The target was the At1g61320/AtMIF1 LRR domain-containing protein from Triticinae, and the starting design was a 65-residue minibinder.

Target sequence: MASGKFLHLKFLSILLMSGSNFDKDYDYLSLVPVFQASPSLETFRLFVWEHSMYHWFEGDPASLRRLPQHCHGNLKSVKIIGFFPQKRMIELACHLLENATSLESLTVDASPANYRCSGKGRKCCPLKATAIVKARKSILAVKKYIKGNVPSTVKLNVPKPCQRCHRF

Starting design: MSKNLKKLKSKDIAVKEKDDLVVVPMSKGGKNIVLELKSDDEEEILEFIKDFAEEHGFNPNLVEV

Predicted structure:
Amino acid sequence: MASGKFLHLKFLSILLMSGSNFDKDYDYLSLVPVFQASPSLETFRLFVWEHSMYHWFEGDPASLRRLPQHCHGNLKSVKIIGFFPQKRMIELACHLLENATSLESLTVDASPANYRCSGKGRKCCPLKATAIVKARKSILAVKKYIKGNVPSTVKLNVPKPCQRCHRF
Amino acid sequence: MSKNLKKLKSKDIAVKEKDDLVVVPMSKGGKNIVLELKSDDEEEILEFIKDFAEEHGFNPNLVEV
Repeated sequence: MASGKFLHLKFLSILLMSGSNFDKDYDYLSLVPVFQASPSLETFRLFVWEHSMYHWFEGDPASLRRLPQHCHGNLKSVKIIGFFPQKRMIELACHLLENATSLESLTVDASPANYRCSGKGRKCCPLKATAIVKARKSILAVKKYIKGNVPSTVKLNVPKPCQRCHRF
Repeated sequence: MSKNLKKLKSKDIAVKEKDDLVVVPMSKGGKNIVLELKSDDEEEILEFIKDFAEEHGFNPNLVEV
């Protein structure tokens, strides 16, 4: 995908609906050429549906891949929904924090893309135990690998599961 | 008039519009993705779908007959 090819693309959302095999093989840094091809992109959203993996990255931050010569000058809002602390997702988040020079907000949400908690009458829809473990590990990974890289101009949102359903 | 949407439908690619977004389902060996795009140049949308599908190994879904 050639740099600067899509001068008028302003919004991109990608919903990944495959199970564990897709999550295992997909390299999220392969989206960097897409961002380079789309210099006017203001909003990017990634939705990852269902994770069946229980492995997460706990290694040295120095082992994270970096691509520091890029510039995504108009990208202002990023959401990663269905985040889990896989090395490749952490690498994408860090890349955007380092290279999206106009970024205003980053949301990292471990909840499944279809998760809802009712606000009316405080009725809730509990998450599966595996989703709660992933959310806890994701919050720890944000603290370890992501939070220290967040510029003061960027609002980091890390939603927690509903406190009424789950002790967080 | 959306020329890009006509071009996509003339190739039997399953697309729809929702809230000024072009919604494009794709697949690869039982794996599914959905792209949602907004561009001020509707001709870019067809080129983006083609290039993304080729580089990431997906196929746009076809309209059922």

All structures and outcomes described here were computed, with each predicted complex scored at its interface, and none was measured.

The binder's fourth strand lay alongside a target strand, with backbone hydrogen bonds running from binder Asn32, Val34, Glu36 and Lys38 to the target between Met17 and Lys10. The binder's first helix faced the target's N-terminal loop. There, binder Glu44 hydrogen-bonded to the backbone of target Leu7, His8 and Leu9, binder Glu47 and Asp51 formed salt bridges with target Lys5, and binder Phe48 sat among hydrophobic side chains.

Each candidate was made from the best design so far, called the template, and compared with it. Changed residues always belong to the binder, and the residues they touch belong to the target.

## Candidate 1

Serine went in place of Lys31, which touched Ser18 and Phe22 and formed a salt bridge with Asp25. Tyrosine went in place of Phe48, which touched Met1, Phe6, Leu9, Leu12 and the target's Val34. Computed binding went down. Ser31 kept only Phe22, and Tyr48 lost the target's Val34. The missing salt bridge or a hydroxyl in hydrophobic surroundings could have been responsible.

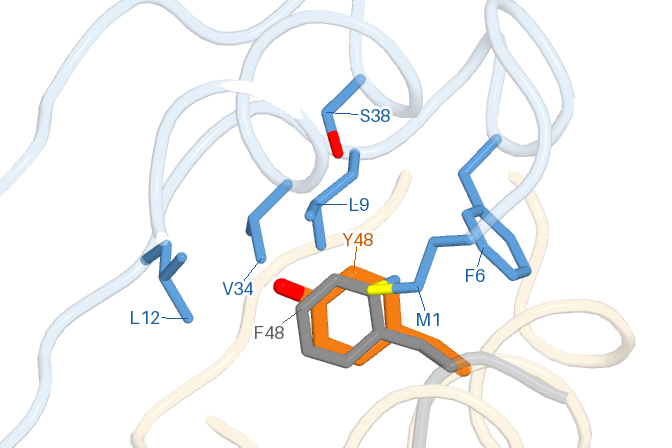
Tyrosine in place of Phe48 near target Phe6, Leu9 and Leu12, with the old side chain gray, the new one orange and target residues blue. Only one of the repeated predictions is pictured each time, with dashes for its possible hydrogen bonds; the description keeps to bonds found in a majority of the models.

## Candidate 2

This candidate had isoleucine in place of the binder's Val34, which lay against Leu15, and glutamate in place of Asp51, which met Lys5 and Phe6. The predicted effect was neutral, and the template stayed. Ile34 also reached Met17, while Glu51 kept the salt bridge and added Met1. Both changes preserved the original chemistry, which probably explains the tolerance.

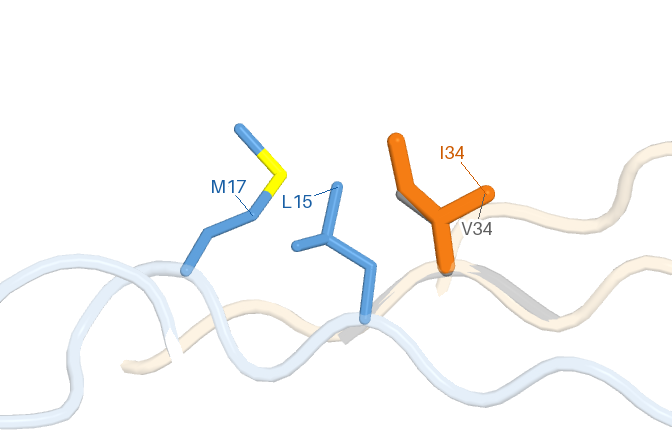
Isoleucine in place of binder Val34, with target Leu15 and Met17.

## Candidate 3

Histidine was put in place of Asp40, a loop residue that only grazed His8, and isoleucine in place of Phe48, in the hydrophobic patch around Phe6. The candidate was predicted to bind better and became the template. His40 rested against His8 and hydrogen-bonded to it. Ile48 touched only Phe6 and Leu9, but binder Phe52 gained the target's Leu31. The new histidine contact may have helped, though neither change was tested alone.

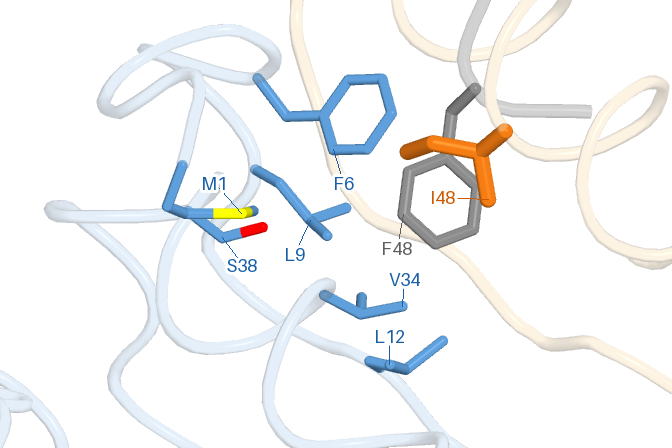
Isoleucine in place of Phe48, with target Met1, Phe6, Leu9, Leu12 and Val34.

## Candidate 4

Both changes fell on the pairing strand: glutamine in place of Lys31, which touched Phe22, and alanine in place of Leu35, which touched Ile14. The result was far inferior by the score, and the binder could not be placed reliably. Trimming the leucine may have removed hydrophobic support for the paired strands.

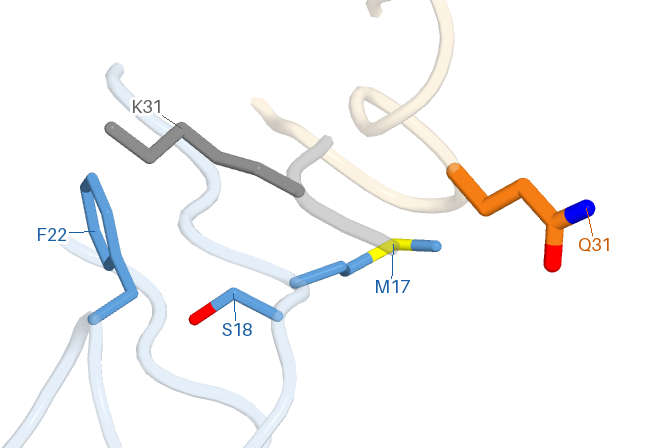
Glutamine in place of Lys31, laid onto the template's pose near target Met17, Ser18 and Phe22.

## Candidate 5

Glycine came in place of Leu21, a third-strand residue against Phe11, and lysine in place of Glu44, which bonded to the backbone from Leu7 to Leu9. Computed binding fell sharply, leaving no trustworthy arrangement of the complex. Lysine cannot accept hydrogen bonds as a carboxylate does and brings positive charge near Lys5. Glycine may also have loosened the binder's sheet.

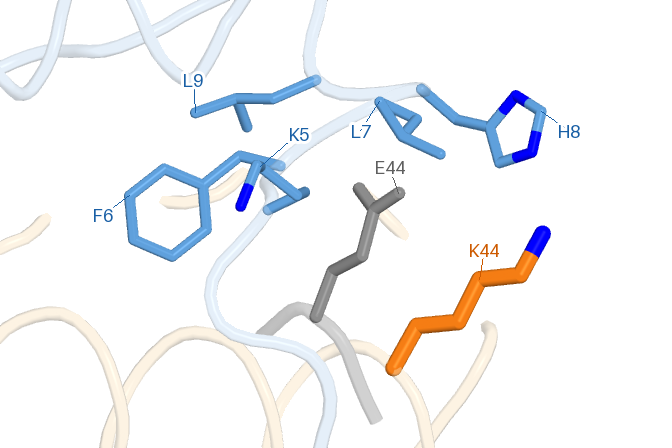
Lysine in place of Glu44, with the target loop from Lys5 to Leu9.

## Candidate 6

On the helix, arginine went in place of Phe52, which touched the target's Ile14, Leu31 and Val34, and tyrosine in place of Glu55, which hydrogen-bonded to Ser30. The score was about level, so neither was kept. Arg52 bonded to Ser30 and still touched Leu31, while Tyr55 lay against Tyr26 and Ser30 and bonded to the Asp27 backbone. These gains perhaps offset the lost hydrophobic contacts and the loss of binder Asp51's salt bridge.

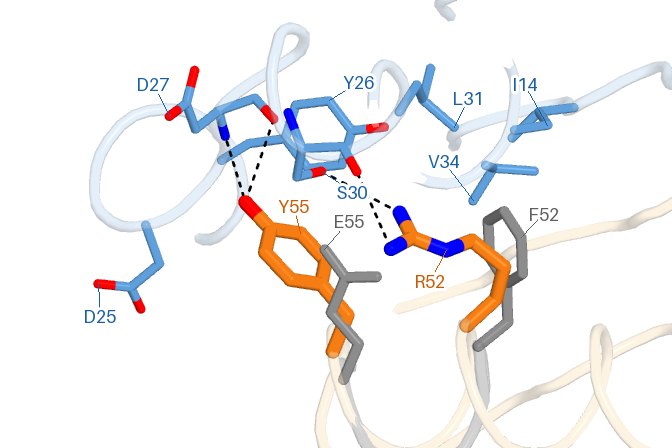
Arginine in place of Phe52 and tyrosine in place of Glu55, with target Ile14, Tyr26, Asp27, Ser30 and Leu31.

## Candidate 7

This candidate carried methionine in place of the binder's Val34, beside Leu15, and glycine in place of Leu37, beside Leu9. It was predicted to bind much worse. Met34 kept valine's contacts, but Gly37 lost Leu9 and only brushed Phe11, and the binder shifted. Glycine is the likelier cause, since it removes a hydrophobic side chain and makes strands more flexible.

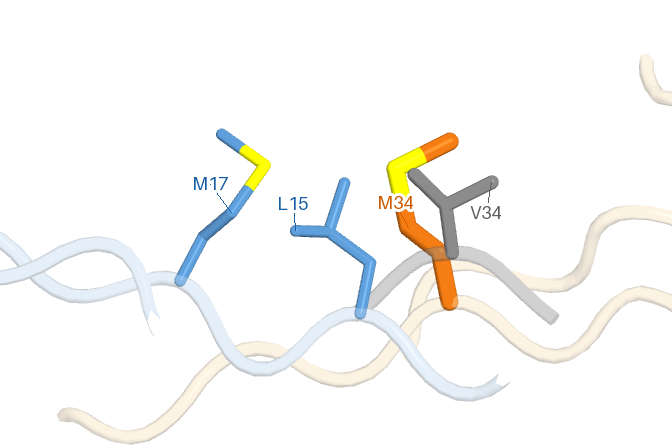
Methionine in place of binder Val34, with target Leu15 and Met17.

## Candidate 8

Leucine was used in place of both Ser39, which bonded to the His8 backbone and touched Leu9, and Glu44, which bonded to the same loop. The predicted effect was strongly negative, and the binder's position became uncertain. Leucine side chains cannot hydrogen-bond, so the loop's backbone was probably left without partners.

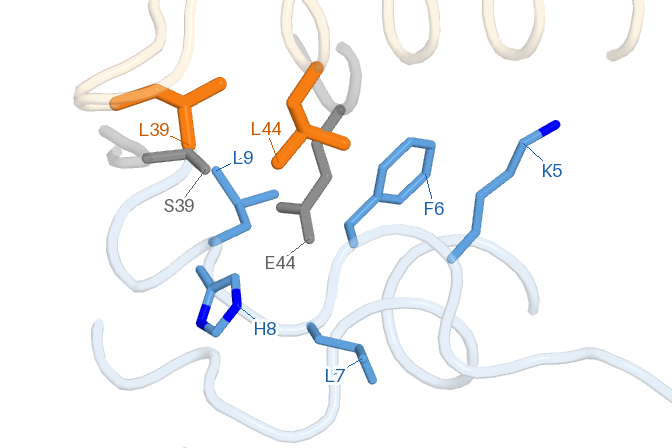
Leucine in place of Glu44 and Ser39, with target Lys5 to Leu9.

## Candidate 9

Glutamine went in place of the loop-binding Glu44, and histidine in place of Glu47, which touched Phe6 and formed a salt bridge with Lys5. Computed binding dropped a long way. Gln44 still bonded to the Leu7 and His8 backbone but no longer to Leu9, and His47 made only faint contact with Phe6. Since glutamine closely matches glutamate in shape, the loss of negative charge at these positions is a plausible reason.

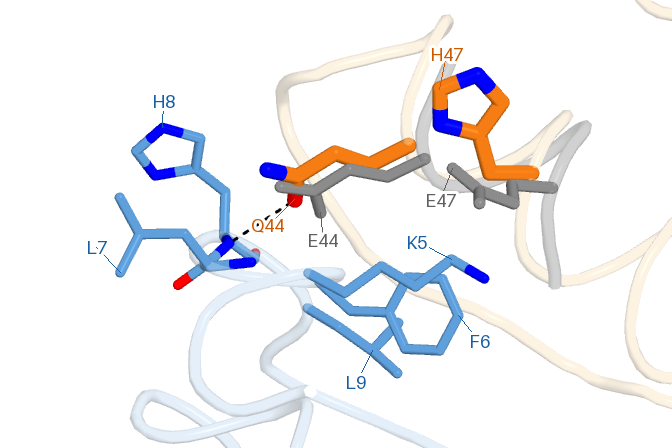
Glutamine in place of Glu44 and histidine in place of Glu47, with target Lys5 to Leu9.

## Candidate 10

The changes were valine in place of Lys38, which paired with the Lys10 and Phe11 backbone, and serine in place of Glu44, beside Phe6, Leu7 and His8. By the score, the candidate was greatly inferior. Val38 preserved the pairing, but Ser44 touched only Phe6, and binder Glu47 lost its salt bridge. Serine, small and uncharged, seemed unable to hold the loop.

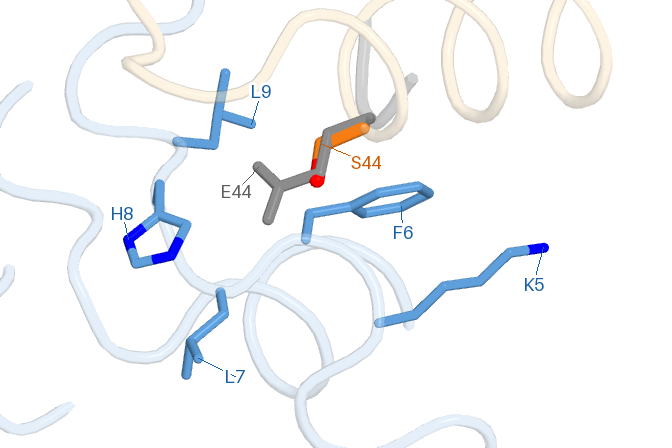
Serine in place of Glu44, with target Lys5 to Leu9.

## Candidate 11

Glutamine in place of Glu44, at the Leu7 to Leu9 backbone, was combined with methionine in place of Phe52, which touched the target's Ile14, Leu31 and Val34. The prediction was for far worse binding, with no dependable placement. Position 52 had accepted arginine in candidate 6, so suspicion fell mainly on the neutralized position 44.

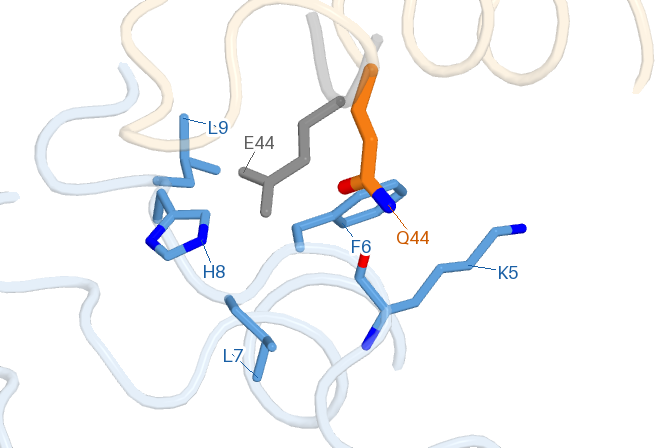
Glutamine in place of Glu44, laid onto the template's pose beside target Lys5 to Leu9.

## Candidate 12

Glutamate went in place of Lys3, a loop residue without lasting target contact, and phenylalanine in place of Ile48, which touched Phe6 and Leu9. Computed binding went down steeply. Glu3 stayed off the target, while Phe48 regained Met1, Leu12 and the target's Val34. Elsewhere, the binder lost some contact with the target's Leu7, Tyr26 and Leu31. The contacts did not explain so large a fall.

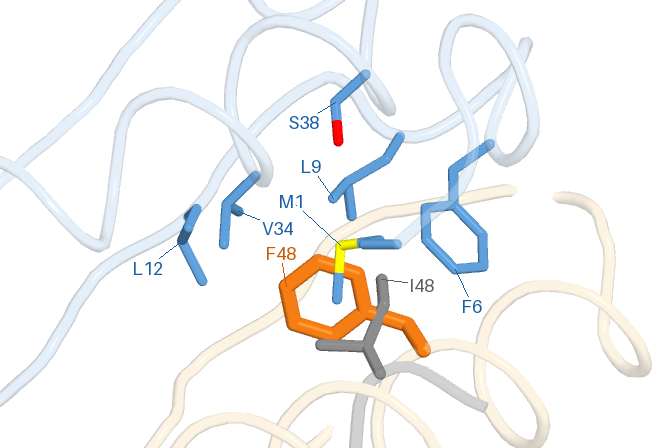
Phenylalanine in place of Ile48, with target Met1, Phe6, Leu9, Leu12 and Val34.

## Candidate 13

Lysine was put in place of Leu37, which lay against Leu9, and glutamine in place of Glu44, which bonded to the backbone there. The predicted effect was heavily negative, and no convincing complex emerged. Either a charge against the target's leucine or the missing carboxylate could have disrupted this end of the interface.

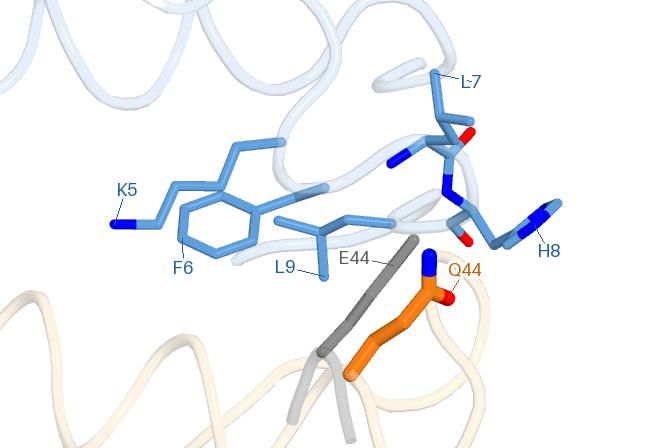
Glutamine in place of Glu44, overlaid on the template's pose with target Lys5 to Leu9.

## Candidate 14

This candidate had aspartate in place of Glu44, which bonded to the backbone from Leu7 to Leu9, and phenylalanine in place of Ile48, which touched Phe6 and Leu9. Computed binding went up, and it became the template. Asp44 touched Phe6 and His8 and bonded only to the His8 backbone, suggesting that charge mattered more than extensive hydrogen bonding. Phe48 spanned the hydrophobic patch again, and binder His56 bonded to Tyr26. The shorter acid may have suited the larger ring, but the credit could not be divided.

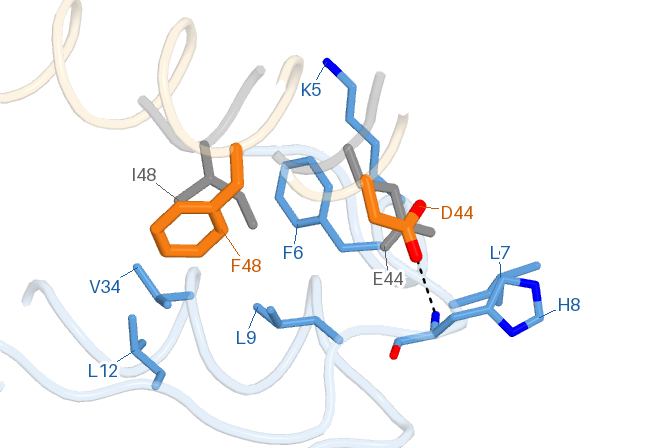
Aspartate in place of Glu44 and phenylalanine in place of Ile48, with target Lys5 to Leu9, Leu12 and Val34.

## Candidate 15

Tyrosine went in place of Asp44, which bonded to the His8 backbone, and methionine in place of Phe48, which spanned the hydrophobic patch. The pair was predicted to bind far worse. Tyr44 touched Lys5, Phe6 and His8 without a hydrogen bond, and Met48 reached only Phe6 and Leu12. Losing the acid probably hurt, and thinner packing may have added to the cost.

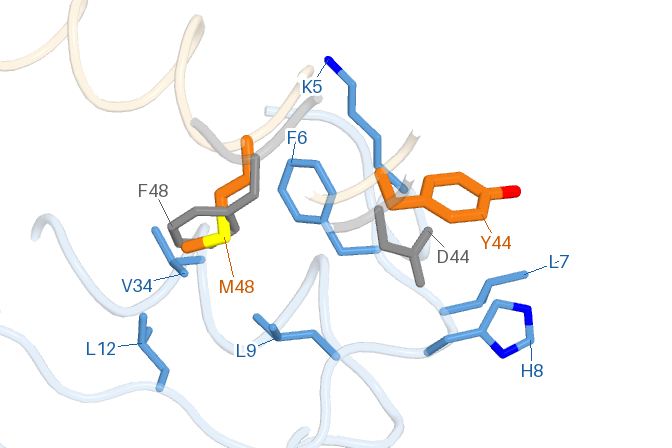
Methionine in place of Phe48 and tyrosine in place of Asp44, with target Lys5 to Leu9, Leu12 and Val34.

## Candidate 16

Glutamine came in place of Glu36, which paired with Ser13, and aspartate in place of Glu55, which bonded to the Met1 backbone. The candidate was inferior by the score, by a wide margin. Yet both residues kept their contacts, and Gln36 added a hydrogen bond to Ser13. Nothing in the contacts accounted for the result.

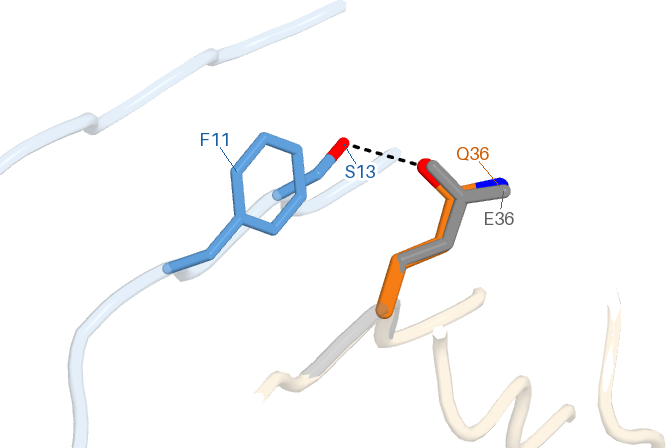
Glutamine in place of Glu36, with target Phe11 and Ser13.

## Candidate 17

Isoleucine was put in place of Phe48, in the hydrophobic patch, and proline in place of Asp51, which touched Met1 and Phe6 and formed a salt bridge with Lys5. The predicted effect was negative. Ile48 kept only Phe6, and Pro51 made no lasting contact. Isoleucine had served in an earlier template, so the proline, which removes the charge and tends to distort helices, looked the likelier cause.

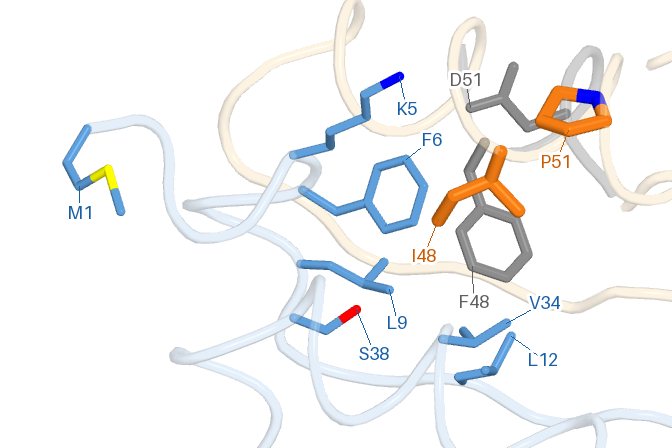
Isoleucine in place of Phe48 and proline in place of Asp51, with target Met1, Lys5, Phe6, Leu9 and Leu12.

## Candidate 18

At opposite ends of the pairing strand, proline went in place of Lys31, beside Phe22, and lysine in place of Ser39, which bonded to the His8 backbone. Computed binding was greatly reduced, and the binder found no clear position. Proline may have bent the strand, or lysine may have crowded a site suited to a small hydroxyl.

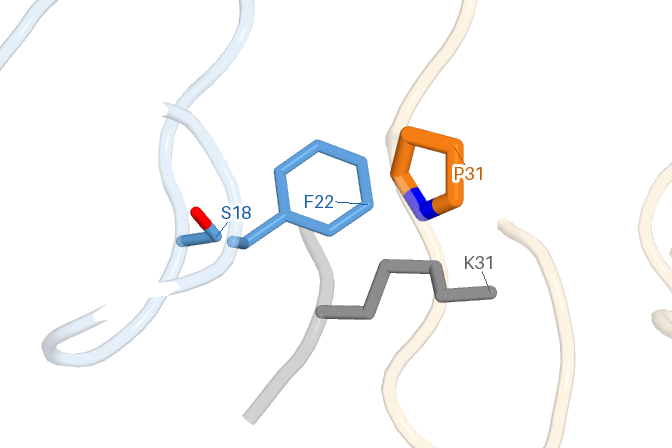
Proline in place of Lys31, laid onto the template's pose with target Ser18 and Phe22.

## Candidate 19

This candidate had isoleucine in place of the binder's Val34, against Leu15, and histidine in place of Val63, a loop residue with no regular target contact. Predicted binding was essentially unchanged, and the template stayed. Ile34 again reached Met17 without evident benefit, and His63 remained off the target.

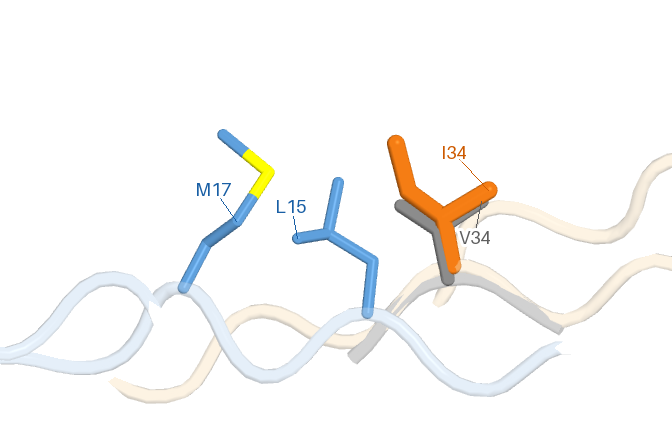
Isoleucine in place of binder Val34, beside target Leu15 and Met17.

## The best design and what the target wants

Candidate 14 was the best overall, with a confidently modelled interface and far better predicted binding than the start. Because position 48 had returned to phenylalanine, it differed only by histidine in place of Asp40, now resting against the target's Lys10, and aspartate in place of Glu44.

Final design: MSKNLKKLKSKDIAVKEKDDLVVVPMSKGGKNIVLELKSHDEEDILEFIKDFAEEHGFNPNLVEV

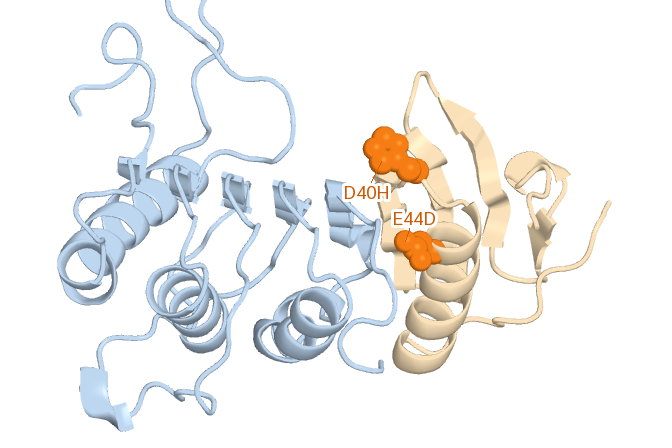
The whole final complex, with the target pale blue, the binder pale orange and the side chains that differ from the start as orange spheres.

The predictions favored an acid at binder position 44, facing the target's N-terminal loop. Every candidate with a neutral or positive residue there fared far worse, although each also carried another change. They likewise favored serine at binder position 39, histidine at 40 in the combinations tried, and acids at 47 and 51 near the target's Lys5. Binder position 48 suited phenylalanine or isoleucine against the target's Phe6 and Leu9, with the preference apparently depending on the other changes.

The favored designs also kept an intact pairing strand, with valine or isoleucine at binder position 34 and leucines at 35 and 37, against the target's Leu15, Ile14 and Leu9. Binder positions 52 and 55 tolerated different chemistry when changed together, though aspartate at 55 with glutamine at 36 scored poorly. The predictions argued against glycine or proline in the binder's strands and helix, bulky residues at 39, and above all the loss of negative charge at 44.